# Side-chain swaps in a minibinder against a YqgE/AlgH family protein

The target is a YqgE/AlgH family protein from a Planctomycetota bacterium.

Target sequence: MGGAGLKIIGVLEAPHPFFFCCRCTGWYPSPGRAWRGSAVMIFLDPGTLLIASPGMLDPNFMHTVAMVGHHDGEGAQGLVINRHKPGGMSLAGLEIQEGGPVGIGQHQLLHASEDFAHCSTLVVDGIWMAQEPGPVLEALESGHLSADSMRLFEGYSGWGAGQLEVELREKAWLVCEPAPQLVFGELRAAATWREALRLMGPAAEGLAHLPPDISWN

Starting binder: MSEEDEKARERRIARLEARISNLERRLKEMYAFRQGIEDYFALFRDKDGNIDYSSLTPEEREGVRKPQEEKRSLEEMIRGHEEELAEAKRQLAE

Predicted starting complex, target first:
């Protein structure tokens, strides 16, 4: 199982040729020159949500909702949006969320304000990443912006080259369209996870009531 | 130019930059995949660049069919993305 980032479910030493990332130039002929390429190539855009399947029993990923920051042939990065630091730790008047185990000590600030495009990068409509957080934090201090429209993260989650693609093919994650109402919503932890499943529809909503199986930990 | 007009311009620029970045990322990966398909086909091409299907086993013929379908779909996706990228860059330059 993996190291500093989100862990891979299952065994990865039985790798492709049938599981490709989009940068795979390793479409090799098999014995007999048969095509061994994957029929699926997944390009996840920034803002896409990854919702841990109920069958994901790894405590590091159980009930996790992660927002993709980028995904390419070198790997992926994302922010876990439904975990908070113990004890309600705060910085600059914002509760700190645990975005992931990589880059502890580094912070990322998401906000919903169109007025700060000049100091921000657009993730998706309704979600901005502050590149220069000063003006956004000043707006919070002055009351121009509400804390409800901002989320502060420490650390981030990472996937190595090909890692996320394997996890997707193994159905470790359900893929959901961007949802600013989940990123900036009041729900936390498993409640956010259940709401994400509910938004995906009745079949996925039924999965929201499955308890984690502690015996598989 | 009013403050509201300048903010609208800033938002439009940021949206174009994000779209360009996504298109460039996607195209880079599509070009790599296309090269992989071409490398696979090279295993079967003669010196004139043709694939002699009569010289392939039935298994080899079936094995070539799927990458041919994937290449055509991939080239359509590439062309569409290239057109979108060129348009977004023109809009940003305005």
């Amino acid at each position: 199982m993996g190291g500093a980032g989100l862990k891979i479910i299952g065994v990865l030493e039985a790798p492709h040729p049938f599981f490709f990332c989009c940068r795979c130039t390793g479409w090799y002929p098999s014995p007999g020159r048969a095509w061994r390429g994957s029929a699926v190539m997944i390009f996840l855009d920034p803002g896409t949500l990854l919702i841990a399947s109920p069958g994901m029993l790894d405590p590091n990923f159980m009930h996790t909702v992660a927002m993709v920051g980028h995904h390419d042939g070198e790997g992926a990065q994302g922010l876990v949006i439904n975990r908070h630091k113990p004890g309600g730790m705060s910085l600059a008047g914002l509760e700190i969320q645990e975005g992931g185990p990589v880059g502890i000590g580094q912070h990322q600030l998401l906000h919903a304000s169109e007025d700060f495009a000049h100091c921000s990068t657009l993730v998706v409509d309704g979600i901005w990443m502050a590149q220069e957080p000063g003006p956004v934090l000043e707006a919070l201090e002055s009351g121009h912006l509400s804390a409800d429209s901002m989320r502060l993260f420490e650390g981030y989650s990472g996937w190595g080259a090909g890692q996320l693609e394997v996890e997707l093919r193994e159905k470790a994650w359900l893929v959901c369209e961007p949802a600013p109402q989940l990123v900036f919503g009041e729900l936390r932890a498993a409640a956010t996870w259940r709401e994400a499943l509910r938004l995906m529809g009745p079949a996925a909503e039924g999965l929201a009531h499955l308890p984690p199986d502690i015996s598989w930990n | 130019m009013s403050e509201e007009d300048e903010k609208a311009r800033e938002r439009r620029i940021a949206r174009l930059e994000a779209r360009i970045s996504n298109l460039e990322r996607r195209l880079k990966e599509m070009y790599a995949f296309r090269q992989g398909i071409e490398d696979y086909f090279a295993l079967f091409r003669d010196k004139d660049g043709n694939i002699d299907y009569s010289s392939l086993t039935p298994e080899e013929r079936e094995g070539v069919r799927k990458p041919q379908e994937e290449k055509r779909s991939l080239e359509e996706m590439i062309r569409g993305h290239e057109e979108e990228l060129a348009e977004a860059k023109r809009q940003l330059a305005e």

All structures here are computed, and every effect on binding reflects how a structure prediction model judges the interface, with nothing measured.

## The first helix, from target D45 to W35

Step 1 applies R11I/R25L/E29D/G63L to the starting binder, and predicted affinity is far lower. The model cannot place this variant reliably. Binder R11 and R25 had formed salt bridges with target D115 and D45, which hydrocarbon side chains cannot replace. That is a plausible cost, though no swap is tested alone. The starting binder remains the reference, meaning the best design so far, on which each step builds and against which it is judged.

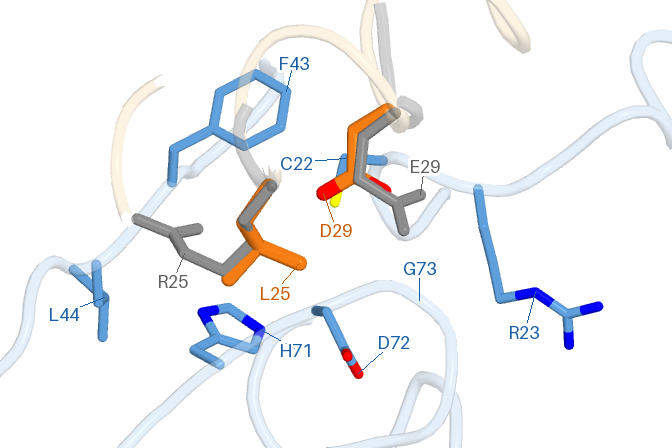
Binder E29D and R25L, laid onto the earlier pose near target F43, H71, D72 and G73, with old side chains gray, new ones orange and target residues blue. Throughout, dashed lines are the polar contacts of just the one model drawn; the discussion ignores those that don't recur across predictions.

Step 2 tries Y40F, which comes out level in the prediction and is not kept. Without its hydroxyl, the binder's ring loses hydrogen bonds to the backbone of target R33 and W35. It also leaves target P29, but still rests against R33, A34 and W35, suggesting that ring packing matters more here than hydrogen bonding.

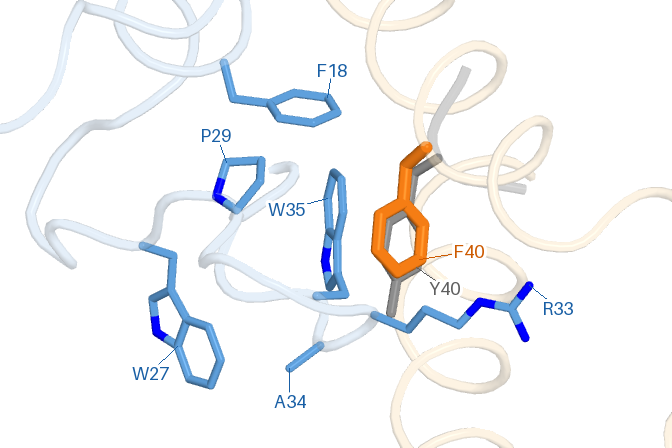
Binder Y40F beside target P29, R33, A34 and W35.

In step 3, A32H/F33L is expected to make little difference. The binder shifts: its H32 reaches target R23, its E59 meets target A34, and its L33 keeps target W27 while exchanging M41 for F20. A different hydrophobic side chain seems tolerable at binder position 33, but the reference stays unchanged.

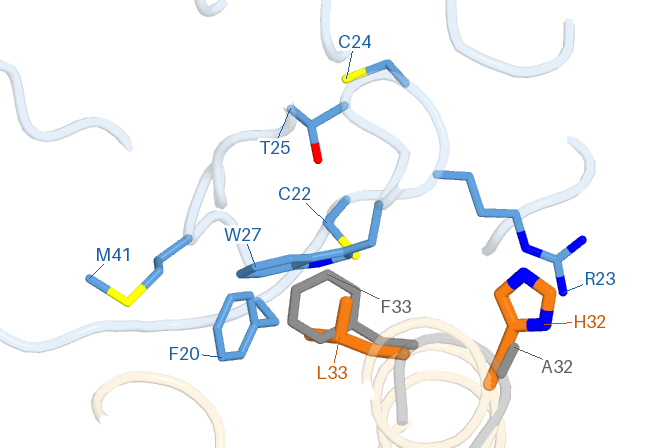
Binder F33L and A32H among target F20, R23, W27 and M41.

Step 4 combines A14K/R26H/F33Y/E60S and falls far behind in the prediction, with no dependable pose. Binder A14 had sat against target W128, where a long, charged lysine may fit poorly. Binder R26 had paired with target D45, and histidine is shorter and mostly neutral. Either could contribute, and the whole set is dropped.

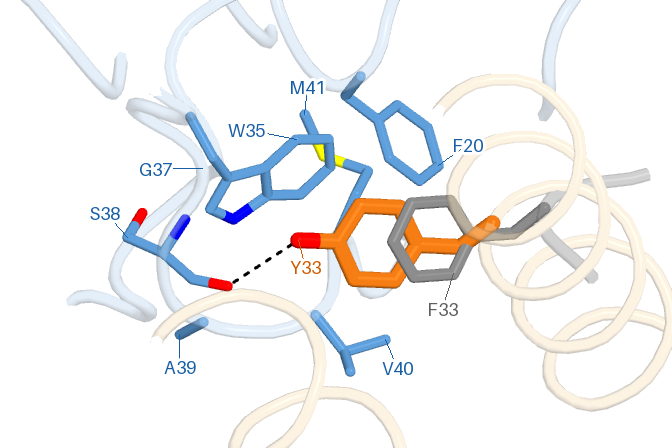
Binder F33Y near target F20, W35 and M41.

With R25H/Y40K in step 5, the design is much less likely to bind, by the model. No trustworthy complex emerges, so only the old contacts offer clues. The swaps remove the binder arginine that paired with target D45 and the ring that lay against target W35, a ring that step 2 preserved. Neither swap is kept.

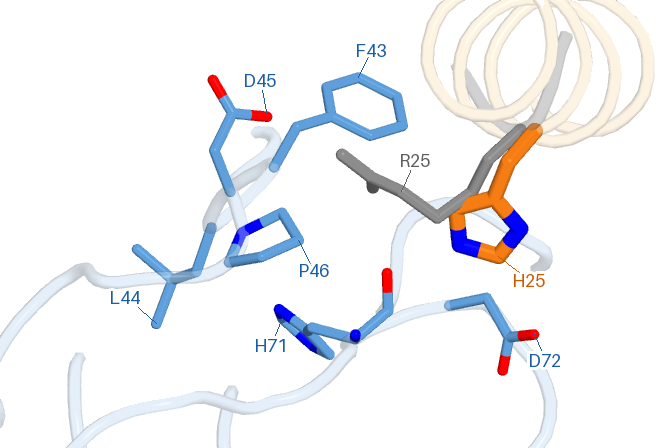
Binder R25H, laid onto the earlier pose beside target D45, H71 and D72.

## Around target E114 and L122, and the second helix near W35

Step 6 makes R11V/E70D and comes out ahead in the prediction. Binder V11 still touches target E114 but gives up the salt bridge to D115, which binder K7 takes over. On the second helix, binder D70 lies against target A39 in place of the old hydrogen bond to W35. The handover to K7 may explain why R11 is dispensable, although the gain cannot be assigned to either swap. Both enter the reference.

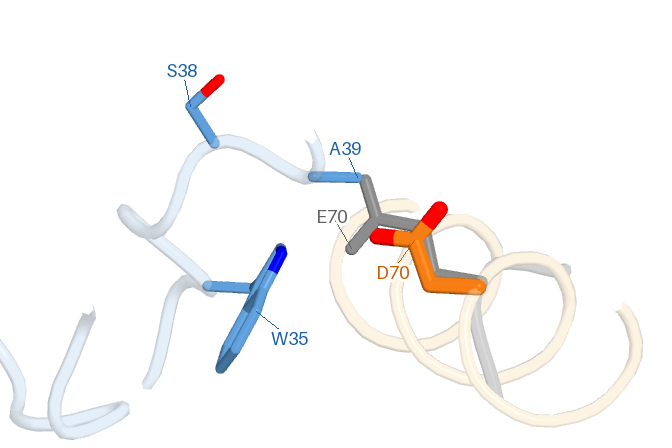
Binder E70D with target W35, S38 and A39.

Step 7, K7F/A18W/D70Y/M77L, is expected to hurt badly, and the model finds no convincing placement. Phenylalanine cannot maintain binder K7's new salt bridge to target D115. Large rings also replace small side chains facing target L122 and A39, so crowding is another possible cause. The set is discarded.

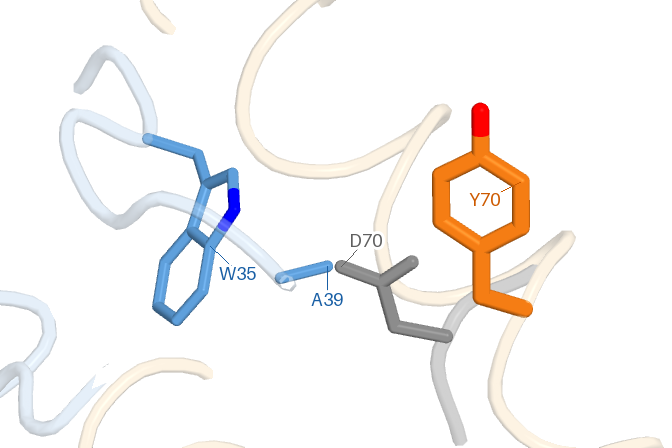
Binder D70Y, laid onto the earlier pose near target W35 and A39.

For R15E/P67A in step 8, predicted affinity is lower. Binder E15 still touches target L122, but the salt bridges to target E114 and D125 are gone, and a negative charge now faces those acids. Binder A67 stays against target W35, while binder K66 loses that contact. The charge reversal looks the likelier cause, though it is not isolated, and neither swap is retained.

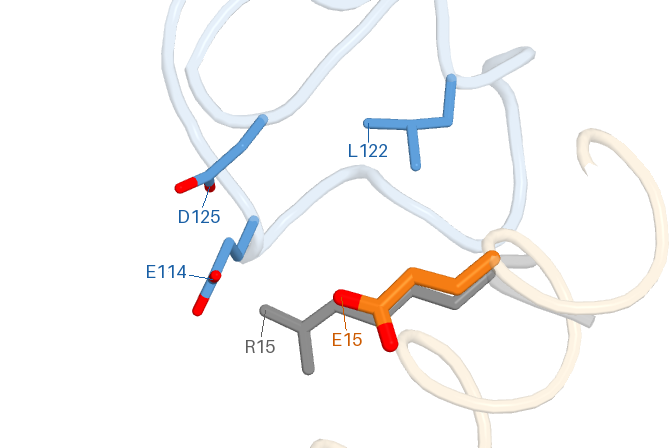
Binder R15E facing target E114, L122 and D125.

Step 9 pairs A14L/R26S and lands far behind in the prediction, without a reliable pose. Serine cannot reproduce binder R26's salt bridge to target D45, and leucine may be too bulky beside target W128. Step 4 also changed both these positions, so their effects remain entangled. The reference stands.

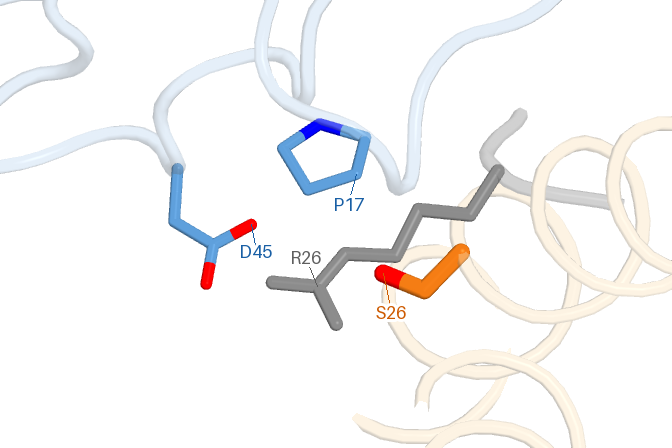
Binder R26S with target P17 and D45.

Step 10 is the single swap I13K, and the design is more likely to bind, by the model. Neither side chain makes a lasting contact with the target, so direct contacts do not explain the gain. The pose shifts, bringing binder K7 against target E114 and binder N22 against target D45. Extra positive charge on a helix that faces acidic residues might help indirectly. I13K is carried forward.

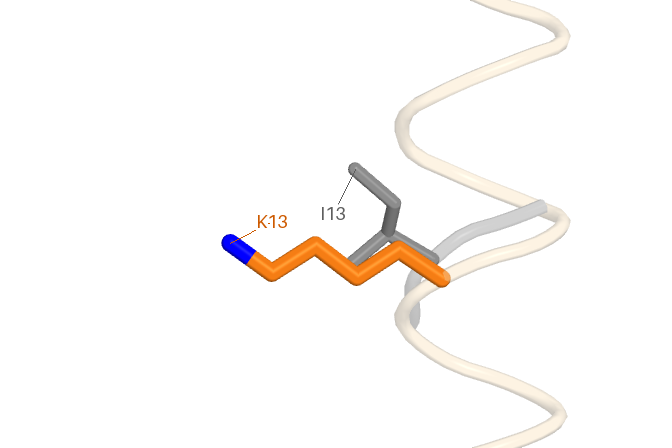
Binder I13K, with no target residue close enough to be drawn.

## Around target F43, F19 and the R33 to W35 loop

Step 11 introduces A18M/E29M/G36E/P67A, and predicted affinity is higher. Binder E29 had been close to target D72, a like charge. M29 removes that pairing and lays a flexible, nonpolar chain against target F43, H71 and D72. Binder M18 reaches target V123 as well as L122. Binder E36, where glycine had no lasting partner, meets target C21 and R23 and hydrogen bonds to the R23 backbone.

The pose also adjusts, with binder A67 on target W35 and binder F33 gaining target F19 and W35. Less repulsion and broader packing are reasonable explanations, but no single swap can take the credit. All four join the reference.

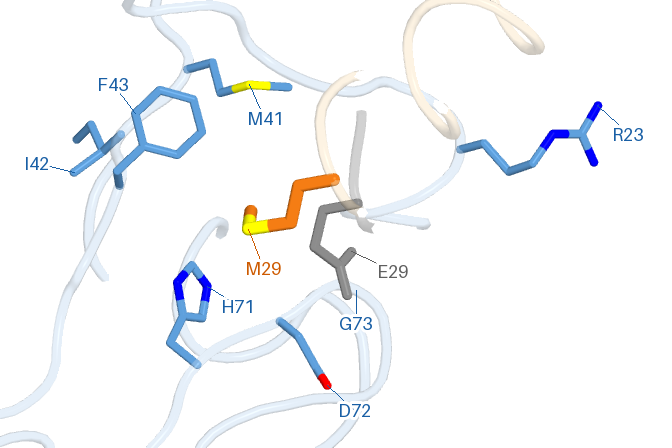
Binder E29M among target F43, H71, D72 and G73.

Step 12 tests M30W/Y40F/E60Q/K66F, which is expected to hurt greatly. The binder moves, and its W30 only grazes target V40, whereas M30 had rested on target F43. Binder F40 disengages from the target loop, and Q60 lacks E60's salt bridge to target R33. Since Y40F alone was neutral on an earlier reference, the other swaps or their combination are more suspect. None is kept.

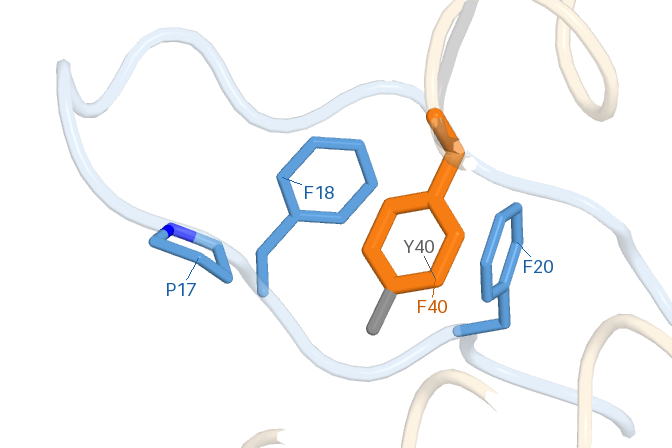
Binder Y40F near target P17, F18 and F20, with the old binder laid onto the new pose.

In step 13, N22K/E60W/L74F/M77F comes out far behind in the prediction, leaving no credible pose to inspect. Tryptophan removes the binder charge that paired with target R33, and the added phenylalanines may crowd target F19, which binder M77 already touched. A lysine near target D45 looks attractive, but its own effect is hidden in this group. The reference is unchanged.

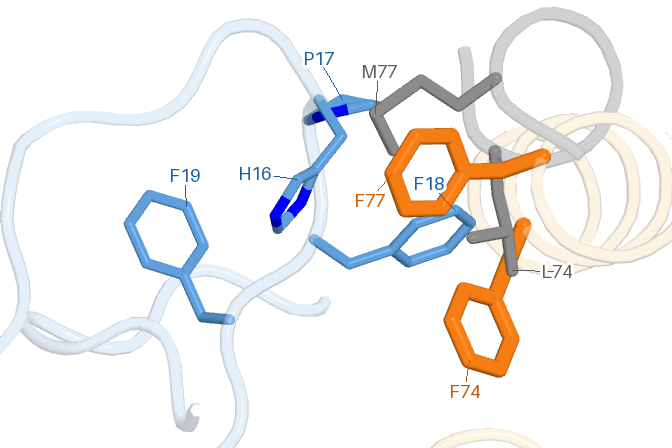
Binder M77F and L74F near target H16, P17, F18 and F19.

Step 14 makes K66Q/S73F, with predicted affinity about the same. Binder position 66 only brushes target W35 either way, and F73 touches target F19 as serine did. Elsewhere, binder E36 loses target R23 and binder D70 loses target F19. Those losses may offset any benefit from the ring, and the pair is not adopted.

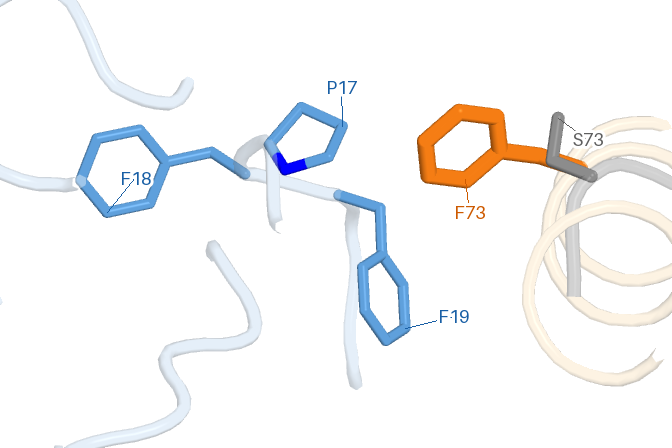
Binder S73F beside target P17, F18 and F19.

After A67N in step 15, the design is about as likely to bind, by the model. Binder positions 67, 33 and 37 all lose contact with target W35, while binder Y40 gains target R36. Some of the packing around W35 therefore appears expendable. The reference keeps alanine.

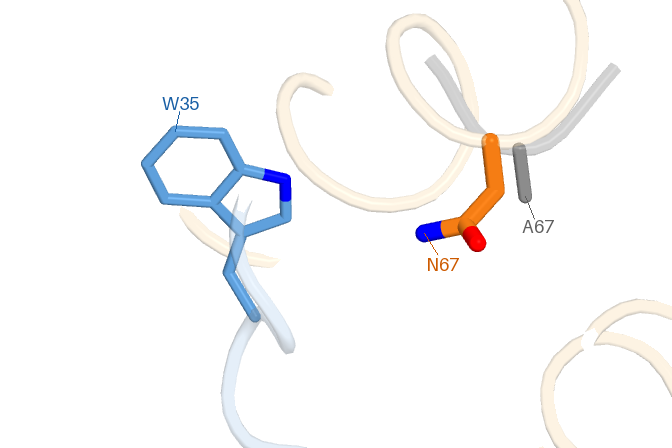
Binder A67N with target W35.

## The side chains facing target D45 and R33

Step 16 brings V11Q/R25E/F44D/E59W, and predicted affinity is much lower. The model settles on no reliable arrangement. Binder R25 had lain against target P46, H71 and D72, so glutamate would put a negative charge in an acidic neighborhood. Aspartate also removes binder F44's ring from target R33. Both are plausible costs, and the set is dropped.

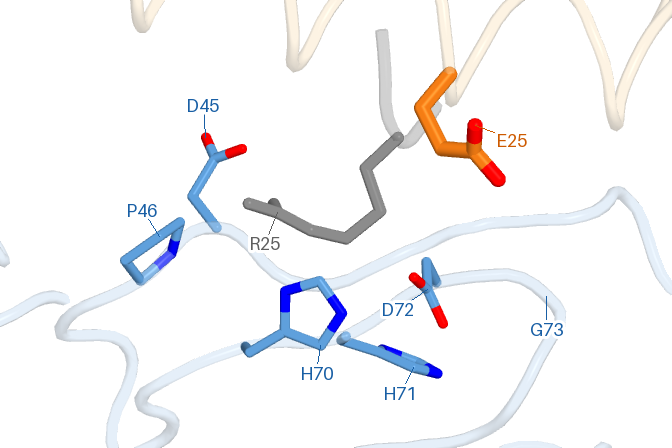
Binder R25E near target D45, P46, H71 and D72.

Step 17, R26K/F44R, is expected to hurt. Binder K26 preserves the salt bridge to target D45 but loses arginine's packing against target F43. Binder R44 hydrogen bonds to the backbone of target R33 in place of the ring contact, and the shifted pose separates binder F33 from target F19. Charge alone may be insufficient at position 26, although placing R44 beside another arginine could equally be responsible. Neither swap is carried forward.

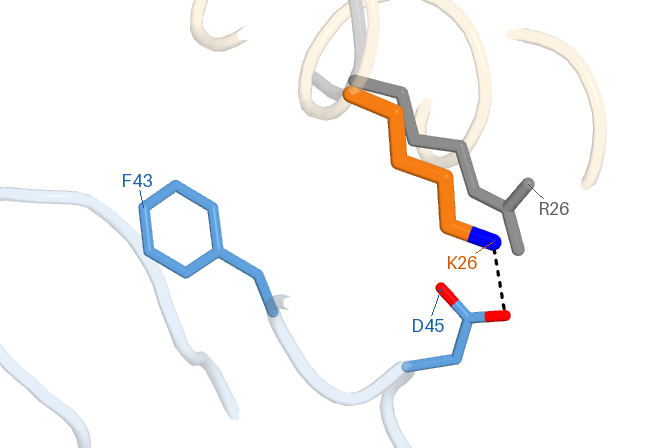
Binder R26K beside target F43 and D45.

Step 18 tries R26Y/E60S, which comes out behind in the prediction. Binder Y26 offers target D45 a hydrogen bond in place of a salt bridge and no longer touches target F43. Binder S60 loses target R33, and the pose shifts. The missing charge pairs may outweigh the new contacts that binder Y40 makes with target Y28 and P29. These swaps are set aside.

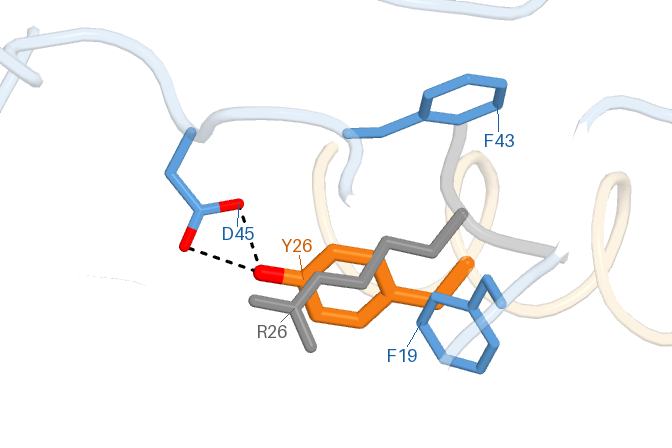
Binder R26Y with target F19, F43 and D45.

## The whole interface

The best design is the reference established in step 11. It carries R11V/I13K/A18M/E29M/G36E/P67A/E70D, comes out far ahead of the starting binder in the prediction, and has a confidently modelled interface.

Final binder: MSEEDEKAREVRKARLEMRISNLERRLKMMYAFRQEIEDYFALFRDKDGNIDYSSLTPEEREGVRKAQEDKRSLEEMIRGHEEELAEAKRQLAE

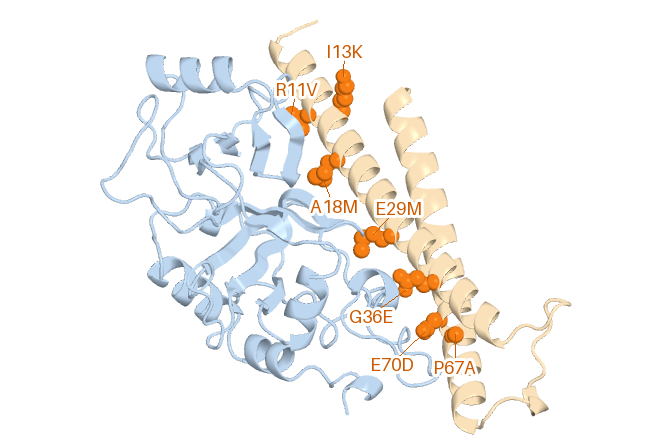
The whole final complex, with the target pale blue, the binder pale orange and side chains that differ from the start as orange spheres.

The predictions favor a first helix that presents positive charges to the target's acids: binder K7 to target D115, R15 to E114 and D125, and R26 to D45, with R25 beside D72. They also favor lysine over isoleucine at binder position 13, without a direct contact. Between the charges, the preferred design uses nonpolar side chains: a small A14 against target W128, M18 against target L122 and V123, and M29 and M30 against target F43.

Farther along, the favored binder has a hydrophobic residue at position 33 and aromatic rings at 40 and 44 against the target's R33 to W35 loop, though the hydroxyl at 40 appears optional. Here the charge pattern reverses, with binder E36 and D39 meeting target R23 and binder E60 pairing with target R33. Binder D70, S73 and M77 cover target F19, and positions 66, 67 and 73 tolerate some variation.

The predictions argue against acidic side chains at binder positions 15 and 25, replacing R26 or E60, enlarging A14, and adding several bulky rings at once. Each warning comes from grouped swaps, so it is an inference about the individual position. Overall, the model favors complementary charges along the helices, with nonpolar side chains of moderate size filling the space between them.